Nanobody variants against a DUF2750 domain-containing protein

The target was a DUF2750 domain-containing protein from Pseudomonas morbosilactucae.

Target sequence: MTAHPQKLHNLLQMAPEARLDYFIRKIADFEVVWALVDAQGHLARGLDRSSVPFWPEEAIATLCACGPWQGFSAQPMVVTDFLARCPGLQVEVFPVPDQPGLRPDMAELVQQIREELAQYE

Starting nanobody, numbered sequentially along the chain: QVQLQESGGGLVQAGGSLRLSCAKSGRDSTLIDVGWFRQAPGKEREFVAAIKWLRGRTNYADSVKGRFTILRDKGMNTAYLQMNSLEPEDTAVYYCAARVIDRSTGGLAEFWGQGTQVTVSS

Predicted complex (target, then binder):
């Protein structure tokens, strides 16, 4: 339910590539992805206004509701719905305070997630 | 509102079998997974088994692997726990729990059943 504080601290210190790997494994395992939304339900956007940040866990997304995303709330999305939206999005994977997330090629990201999901079958 | 209704508990001799059911009813929501947990007197509630609703992946506690099987019937919104080769140590109140996304709020919620007693006599 609530992530252990030491686990959260360790995750926030990971390099961007490690956070991408963690994201793929966790959303394939949990089958839920986390976004941030404002009071009107609009998705948070990155500084470039074209990317949308996503996180592997609720507690992590909630910790990142700071700075430009002050007052935003974590919102879950089923992994299959997330994948269906990917053709129309540029995702920023697992940004943390003061450290941006990777912006992967979206076709590669979708393929990696589908491959990870298949390992759990 | 979402409700989980458990059934199938009771008294059984060691070596016997029981099947527990957990039926979801109530407002429209998307099931993510369903799990079974148990709590023996004086002990912490412990994980028993879980199933991912859409893809059907299962997970089991080591203490029940090979003896218990979790199943789902998506058409009936019902999960089952088939318990074979029961031992006195399996005696506990068994609870089902589900994670859902509520379609009206879009939020993730967790619901629990009231529990059903399983008693295994030697």
């Amino acid at each position: 339910m609530t992530a252990h504080p030491q686990k959260l601290h360790n995750l926030l210190q990971m390099a961007p590539e490690a956070r991408l790997d963690y994201f793929i494994r966790k959303i394939a395992d949990f089958e839920v992805v986390w976004a941030l939304v404002d009071a009107q339900g609009h998705l948070a956007r990155g500084l470039d206004r074209s990317s949308v940040p996503f996180w592997p866990e609720e507690a992590i997304a909630t910790l990142c509701a700071c700075g430009p995303w002050q007052g935003f709330s974590a919102q879950p999305m089923v992994v299959t719905d997330f994948l269906a939206r990917c053709p129309g999005l540029q995702v920023e994977v697992f940004p943390v305070p003061d450290q941006p997330g990777l912006r992967p090629d979206m076709a590669e990201l979708v393929q990696q997630i589908r491959e990870e999901l298949a390992q759990y079958e | 509102q979402v409700q989980l209704q458990e059934s199938g508990g009771g008294l059984v001799q060691a070596g016997g079998s029981l099947r527990l059911s957990c039926a979801k009813s109530g407002r429209d929501s998307t099931l993510i997974d369903v799990g079974w947990f148990r709590q023996a007197p004086g002990k912490e509630r412990e994980f028993v088994a879980a199933i991912k609703w859409l893809r059907g992946r299962t997970n089991y506690a080591d203490s029940v692997k090979g003896r218990f099987t979790i199943l789902r019937d998506k058409g009936m919104n019902t999960a089952y726990l088939q318990m074979n080769s029961l031992e006195p140590e399996d005696t506990a109140v068994y609870y089902c729990a589900a994670r859902v996304i509520d379609r009206s709020t879009g939020g993730l919620a967790e619901f629990w059943g009231q529990g059903t007693q399983v008693t295994v006599s030697s």

All structures and binding outcomes here were computed, not measured.

The first variant carried K52N, L54H, R55T and R57D in CDR2. The starting nanobody, which served as the reference, had no reliable placement on the target, so the old residues had no assignable contacts. Compared with it, the variant showed a predicted loss of affinity. It could not be placed reliably either, leaving the loss unexplained.

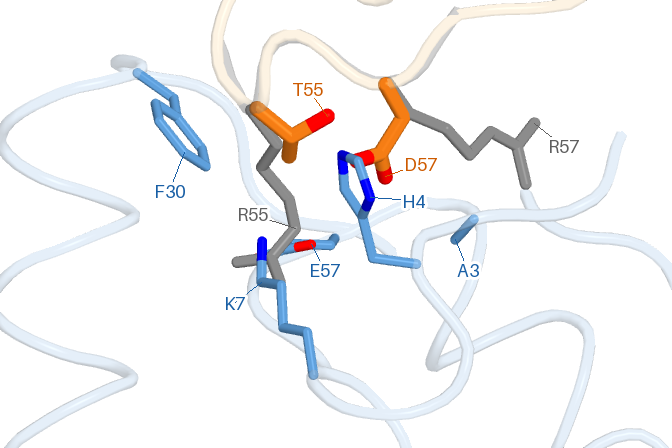
R55T and R57D near target His4, Lys7, Phe30 and Glu57, with the old binder laid onto the new pose, old side chains in gray, new ones in orange and target residues in blue. Only one of the repeated predictions is pictured each time, with dashes for its possible hydrogen bonds; the text goes by what most predictions agree on, which may be fewer bonds.

T30E, I32Q, R57Y and I101V changed all three loops of the same reference, again at positions without known partners. The binder bearing them was predicted to underperform the reference. Its placement stayed uncertain, and the mutations were dropped.

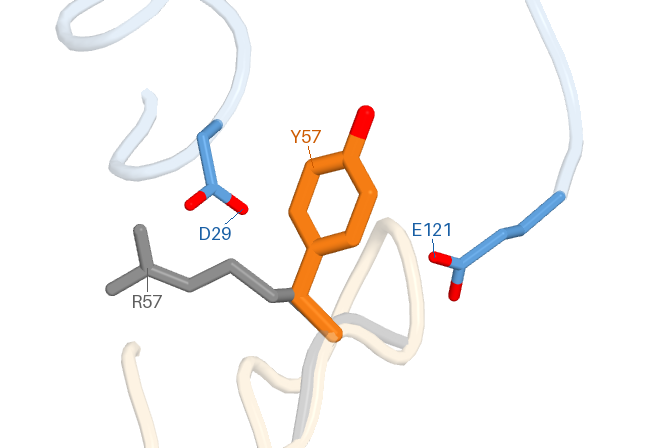
R57Y near target Asp29 and Glu121, with the old binder laid onto the new pose.

L54I in CDR2 was paired with G106S in CDR3, where the old contacts were likewise unknown. This variant bound the target better, by prediction, and became the reference. A credible pose emerged, with binder Ile54 against target Val78 and binder Ser106 against target Gln75. Branched isoleucine may have suited the nonpolar valine, and replacing glycine may have steadied CDR3, but neither mutation was tested alone.

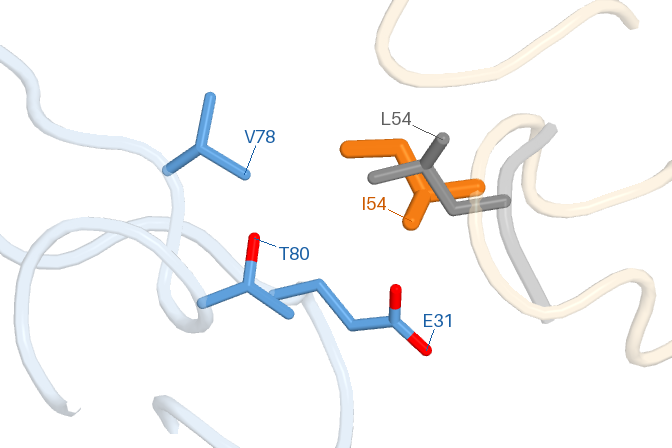
L54I with target Glu31, Val78 and Thr80.

K52M and R55S removed positive charges from CDR2. Binder Lys52 had rested on target Phe30 and Glu31. Binder Arg55 had lain against target Glu31 and Leu117, forming salt bridges with Glu31 and Glu121 and a hydrogen bond to the Leu117 backbone. The variant showed reduced predicted binding and had no dependable pose. In this background, attraction to the target's glutamates may have helped hold the loop in place.

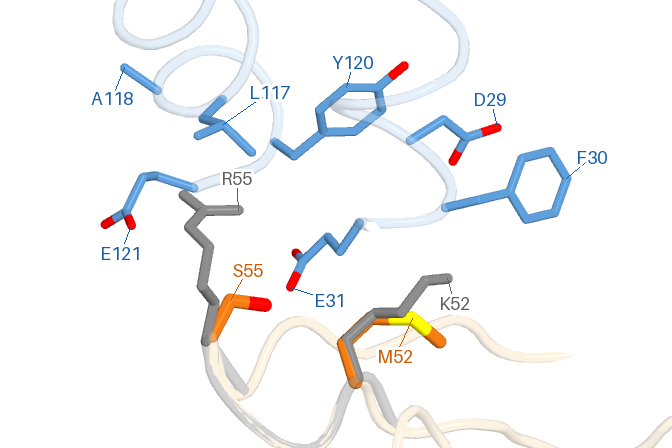
R55S and K52M laid onto the earlier pose, near target Phe30, Glu31, Leu117 and Glu121.

R55K, R99L, S106Y and G107Y were tried together. Besides the Arg55 contacts, they affected a hydrogen bond from binder Arg99 to the target Phe30 backbone, the contact of Ser106 with target Gln75, and a faint touch of Gly107 on target Pro76. Binding dropped sharply, per the model. No trustworthy pose remained to show whether lost arginine bonds or the bulky tyrosines were responsible.

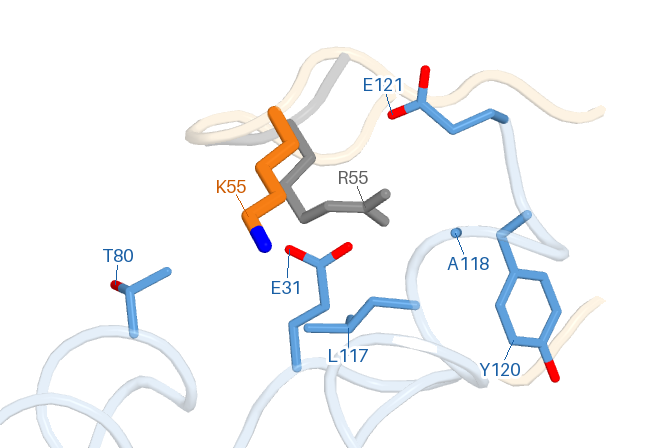
R55K laid onto the earlier pose, near target Glu31, Leu117 and Glu121.

The next variant combined I32V, R99N, G107K and L108Y. Binder Ile32 had leaned on target Val32, and binder Leu108 on target Trp34 and Pro76, while Arg99 and Gly107 had the contacts just described. As a variant of the reference, it was a weaker predicted binder. Its position was unresolved, though resizing the nonpolar side chains may have spoiled their fit.

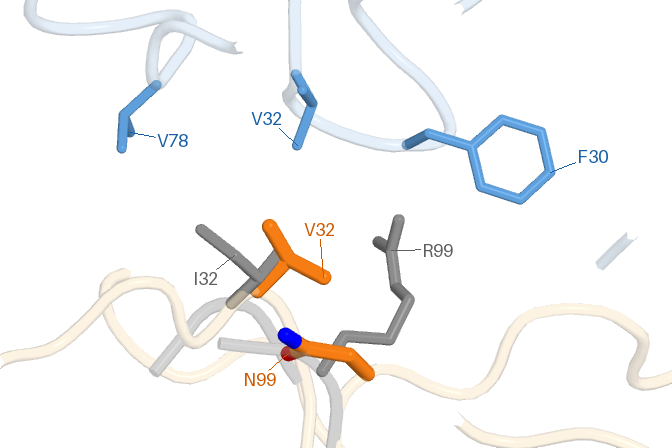
I32V and R99N laid onto the earlier pose, near target Phe30, Val32 and Val78.

I32V, K52R, I54P and L108S replaced binder residues that had touched, respectively, target Val32, the Phe30 and Glu31 pair, Val78, and the Trp34 and Pro76 pair. In comparison to the reference, this binder lost predicted affinity, and no convincing pose was found. Proline removes a backbone hydrogen bond donor and serine offers little nonpolar surface, so either might have contributed.

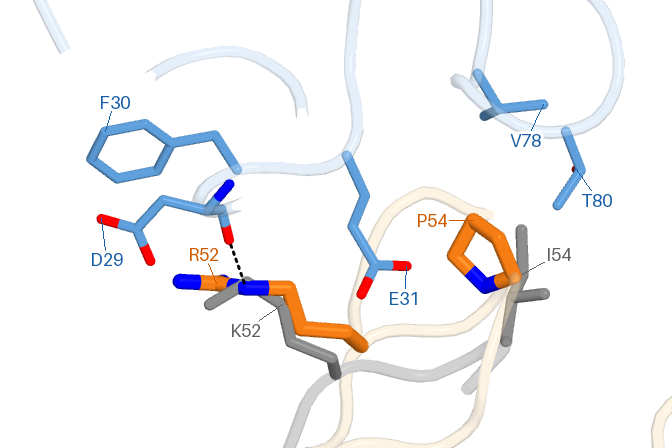
K52R and I54P with target Phe30, Glu31, Val78 and Thr80.

K52M was then combined with I101V, R103H and S106K. Binder Lys52 had contacted target Phe30 and Glu31, Ile101 had met target Pro76, and Ser106 had met target Gln75, while Arg103 had no consistent partner. The binder bearing these mutations outperformed the reference in the prediction and replaced it.

The pose shifted. Met52 lay against target Glu31, Val101 reached target Pro76 and Val78, His103 grazed target Asp81, and Lys106 stayed on target Gln75. Binder Ile54 left target Val78, and Arg55 lost its packing and salt bridge with target Glu31. Since K52M had also appeared in a losing variant, the gain plausibly depended on the combination and its new seating.

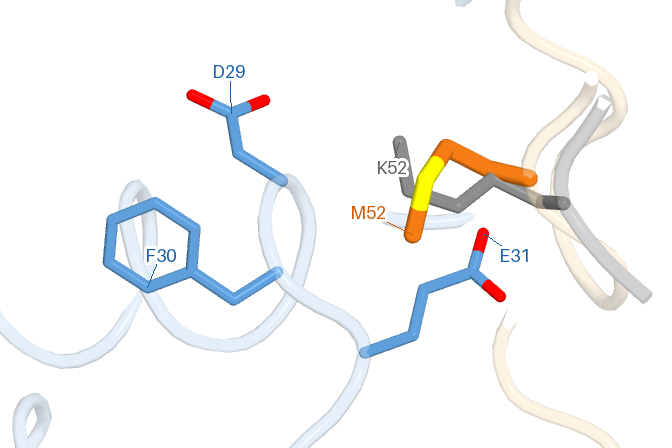
K52M with target Asp29, Phe30 and Glu31.

D33A, R55S, S104T and A109L followed. Of the old binder residues, only Arg55 had steadily engaged the target, through a salt bridge with Asp29, a hydrogen bond from its own backbone to Glu31, and hydrogen bonds to the backbones of Glu116 and Gln119. The variant showed improved predicted binding and became the reference.

Ser55 kept the backbone bond to target Glu31 and also bonded to it through its side chain. The pose moved again, bringing binder Ile32 onto target Val78 and binder Arg57 onto target Tyr120. A small hydroxyl donor probably suited the glutamate in this arrangement, although the other mutations may have shared the credit.

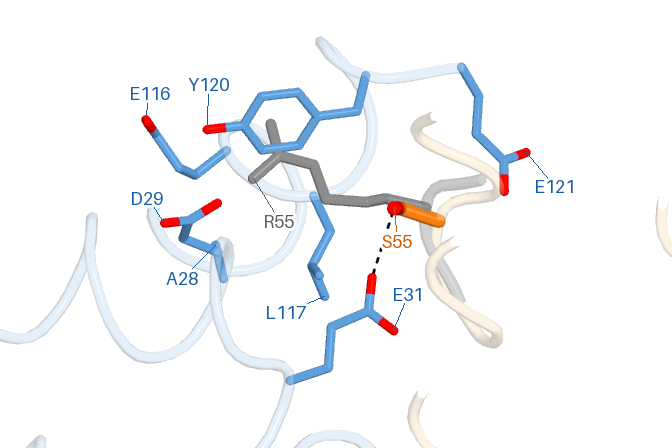
R55S with target Asp29, Glu31, Glu116 and Tyr120.

D28N in CDR1 and T105R in CDR3 were tried at positions with no lasting target contact. Binding rose, per the model, and both were carried forward. Neither new residue gained a steady partner, so contacts did not explain the result. The added net positive charge may have complemented the acidic residues around the site.

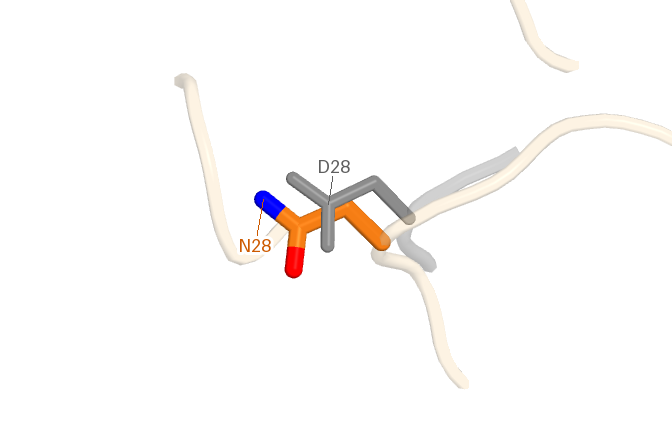
D28N, with no target residue close enough to be drawn.

S55D and R99F replaced the binder serine that was hydrogen-bonded to target Glu31 and an arginine that by then only brushed target Met1. As a variant of the reference, this was a far weaker predicted binder, and it had no well-defined pose. Repulsion between the new aspartate and target Glu31 was a plausible cause, though it could not be separated from the loss of Arg99.

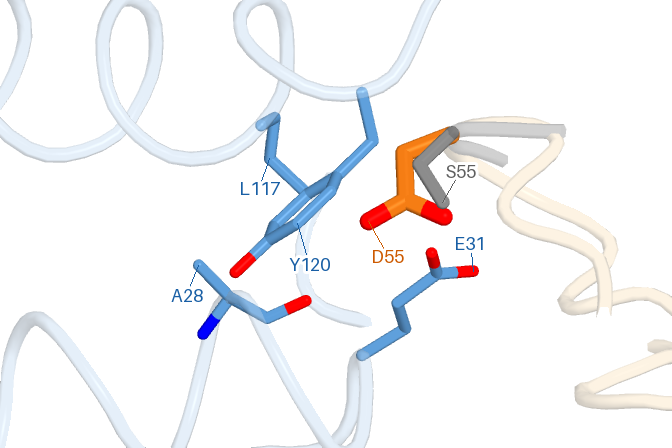
S55D laid onto the earlier pose, near target Glu31, Leu117 and Tyr120.

I54E was paired with R99G. Binder Ile54 had sat against target Glu31 and Thr80, with a backbone hydrogen bond to Glu31, and Arg99 had its marginal contact with target Met1. Against the reference, the variant showed a large loss of predicted affinity. Glu54 retained the backbone bond and the Thr80 contact but no longer packed against Glu31, and Gly99 touched nothing consistently. Like charges may again have been at fault, or glycine may have loosened CDR3.

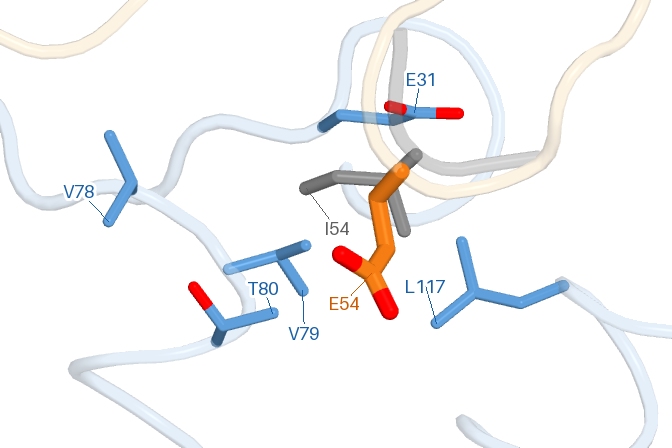
I54E with target Glu31, Val78 and Thr80.

S55I and L108V altered binder Ser55, bonded to target Glu31, and Leu108, which rested on target Trp34. The binder bearing them was predicted to underperform the reference by a wide margin. Ile55 kept the backbone bond and met target Leu117, but could not make the side-chain bond. Val108 touched target Trp34 and Pro76, while binder Ile32 came away from target Val78. The new nonpolar contacts apparently did not repay those losses.

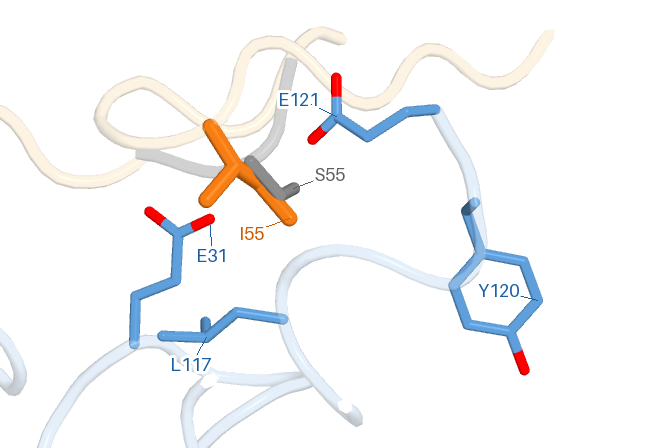
S55I with target Glu31, Leu117, Tyr120 and Glu121.

I32W and M52V changed binder Ile32, seated on target Val32 and Val78, and Met52, which lay along target Glu31. The variant bound much worse, by prediction, and could not be positioned with confidence. Tryptophan may have been too large for the space by the target's valines, and valine too short to stand in for methionine.

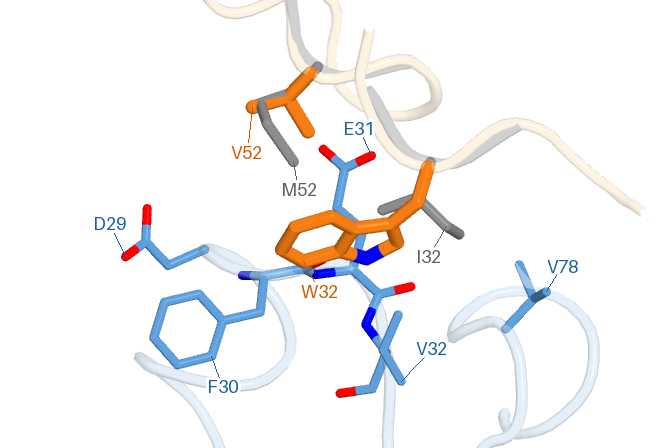
I32W and M52V laid onto the earlier pose, near target Glu31, Val32 and Val78.

T30V, M52R, R57M and L108N came next. Binder Thr30 had touched target Val78, Met52 had touched target Glu31, and Leu108 had touched target Trp34. Binder Arg57 had formed a salt bridge with target Asp29, bonded to its backbone and rested on target Tyr120. The variant showed greatly reduced predicted binding, with no reliable pose. Removing both the salt bridge and the leucine's nonpolar surface was a likely contributor.

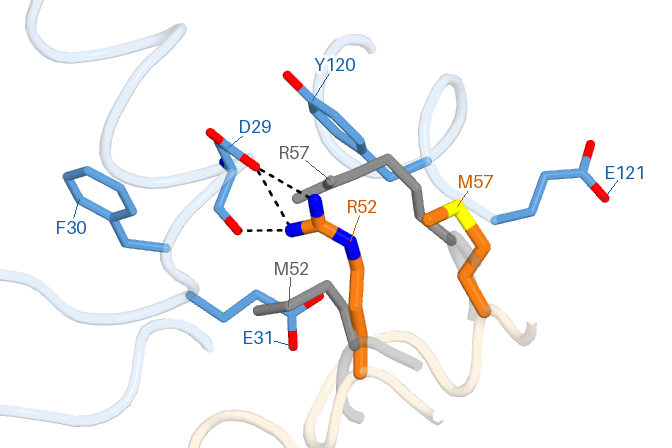
M52R and R57M with target Asp29, Phe30, Glu31 and Tyr120.

W53F and R57K were tried in CDR2, where binder Trp53 had only skimmed target Glu31 and Arg57 had engaged target Asp29 and Tyr120. Modelled binding rose, and both mutations were kept. Phe53 still only skimmed Glu31, and Lys57 preserved the salt bridge and the Tyr120 contact without the bond to the Asp29 backbone. That bond thus seemed dispensable, but the contacts did not explain the gain.

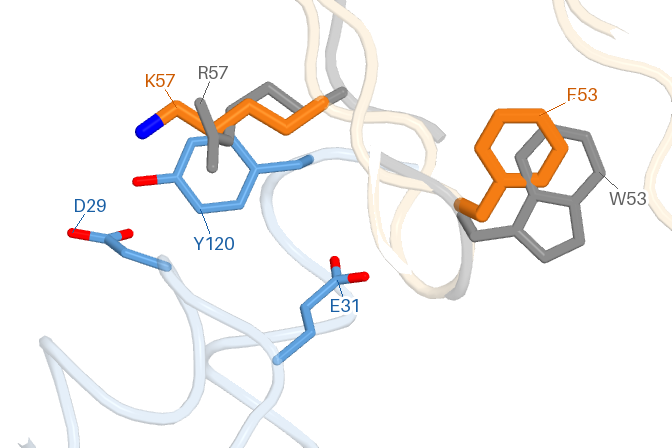
R57K and W53F with target Asp29, Glu31 and Tyr120.

This variant was the best overall, with a confidently modelled interface and far better predicted binding than the start. It carried D28N, D33A, K52M, W53F, L54I, R55S, R57K, I101V, R103H, S104T, T105R, G106K and A109L.

Final sequence: QVQLQESGGGLVQAGGSLRLSCAKSGRNSTLIAVGWFRQAPGKEREFVAAIMFISGKTNYADSVKGRFTILRDKGMNTAYLQMNSLEPEDTAVYYCAARVVDHTRKGLLEFWGQGTQVTVSS

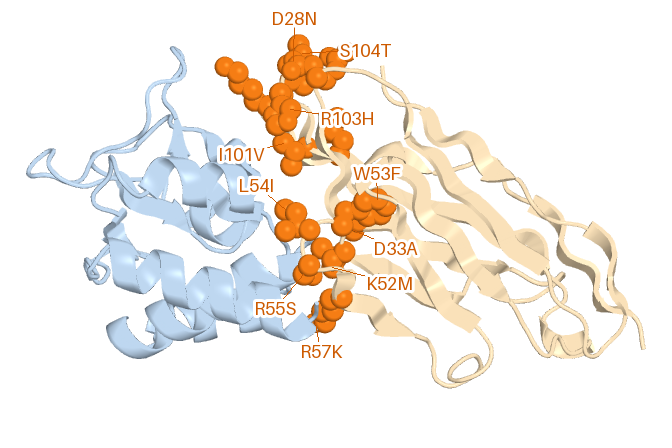
The whole final complex, with the target in pale blue, the binder in pale orange and side chains that differ from the start as orange spheres.

The predictions favored moderately sized, mostly aliphatic side chains over the target's nonpolar patch of Val32, Trp34, Pro76 and Val78. Binder Thr30, Ile32, Val101 and Leu108 supplied these, with Lys106 alongside on target Gln75. Around target Glu31, they favored uncharged CDR2 residues: nonpolar Met52 and Ile54 for packing, and a small hydrogen bond donor, Ser55. At binder position 57, they favored a positive side chain able to reach target Asp29 and Tyr120.

The predictions disfavored variants with acidic residues at binder positions 54 or 55, isoleucine at 55, or any tested replacement of Ile32, Leu108 or Arg99, even when that arginine made little contact. Every mutation was tested alongside others, so these preferences were inferences from combinations, and K52M and R55S each appeared in both a predicted loss and a predicted gain.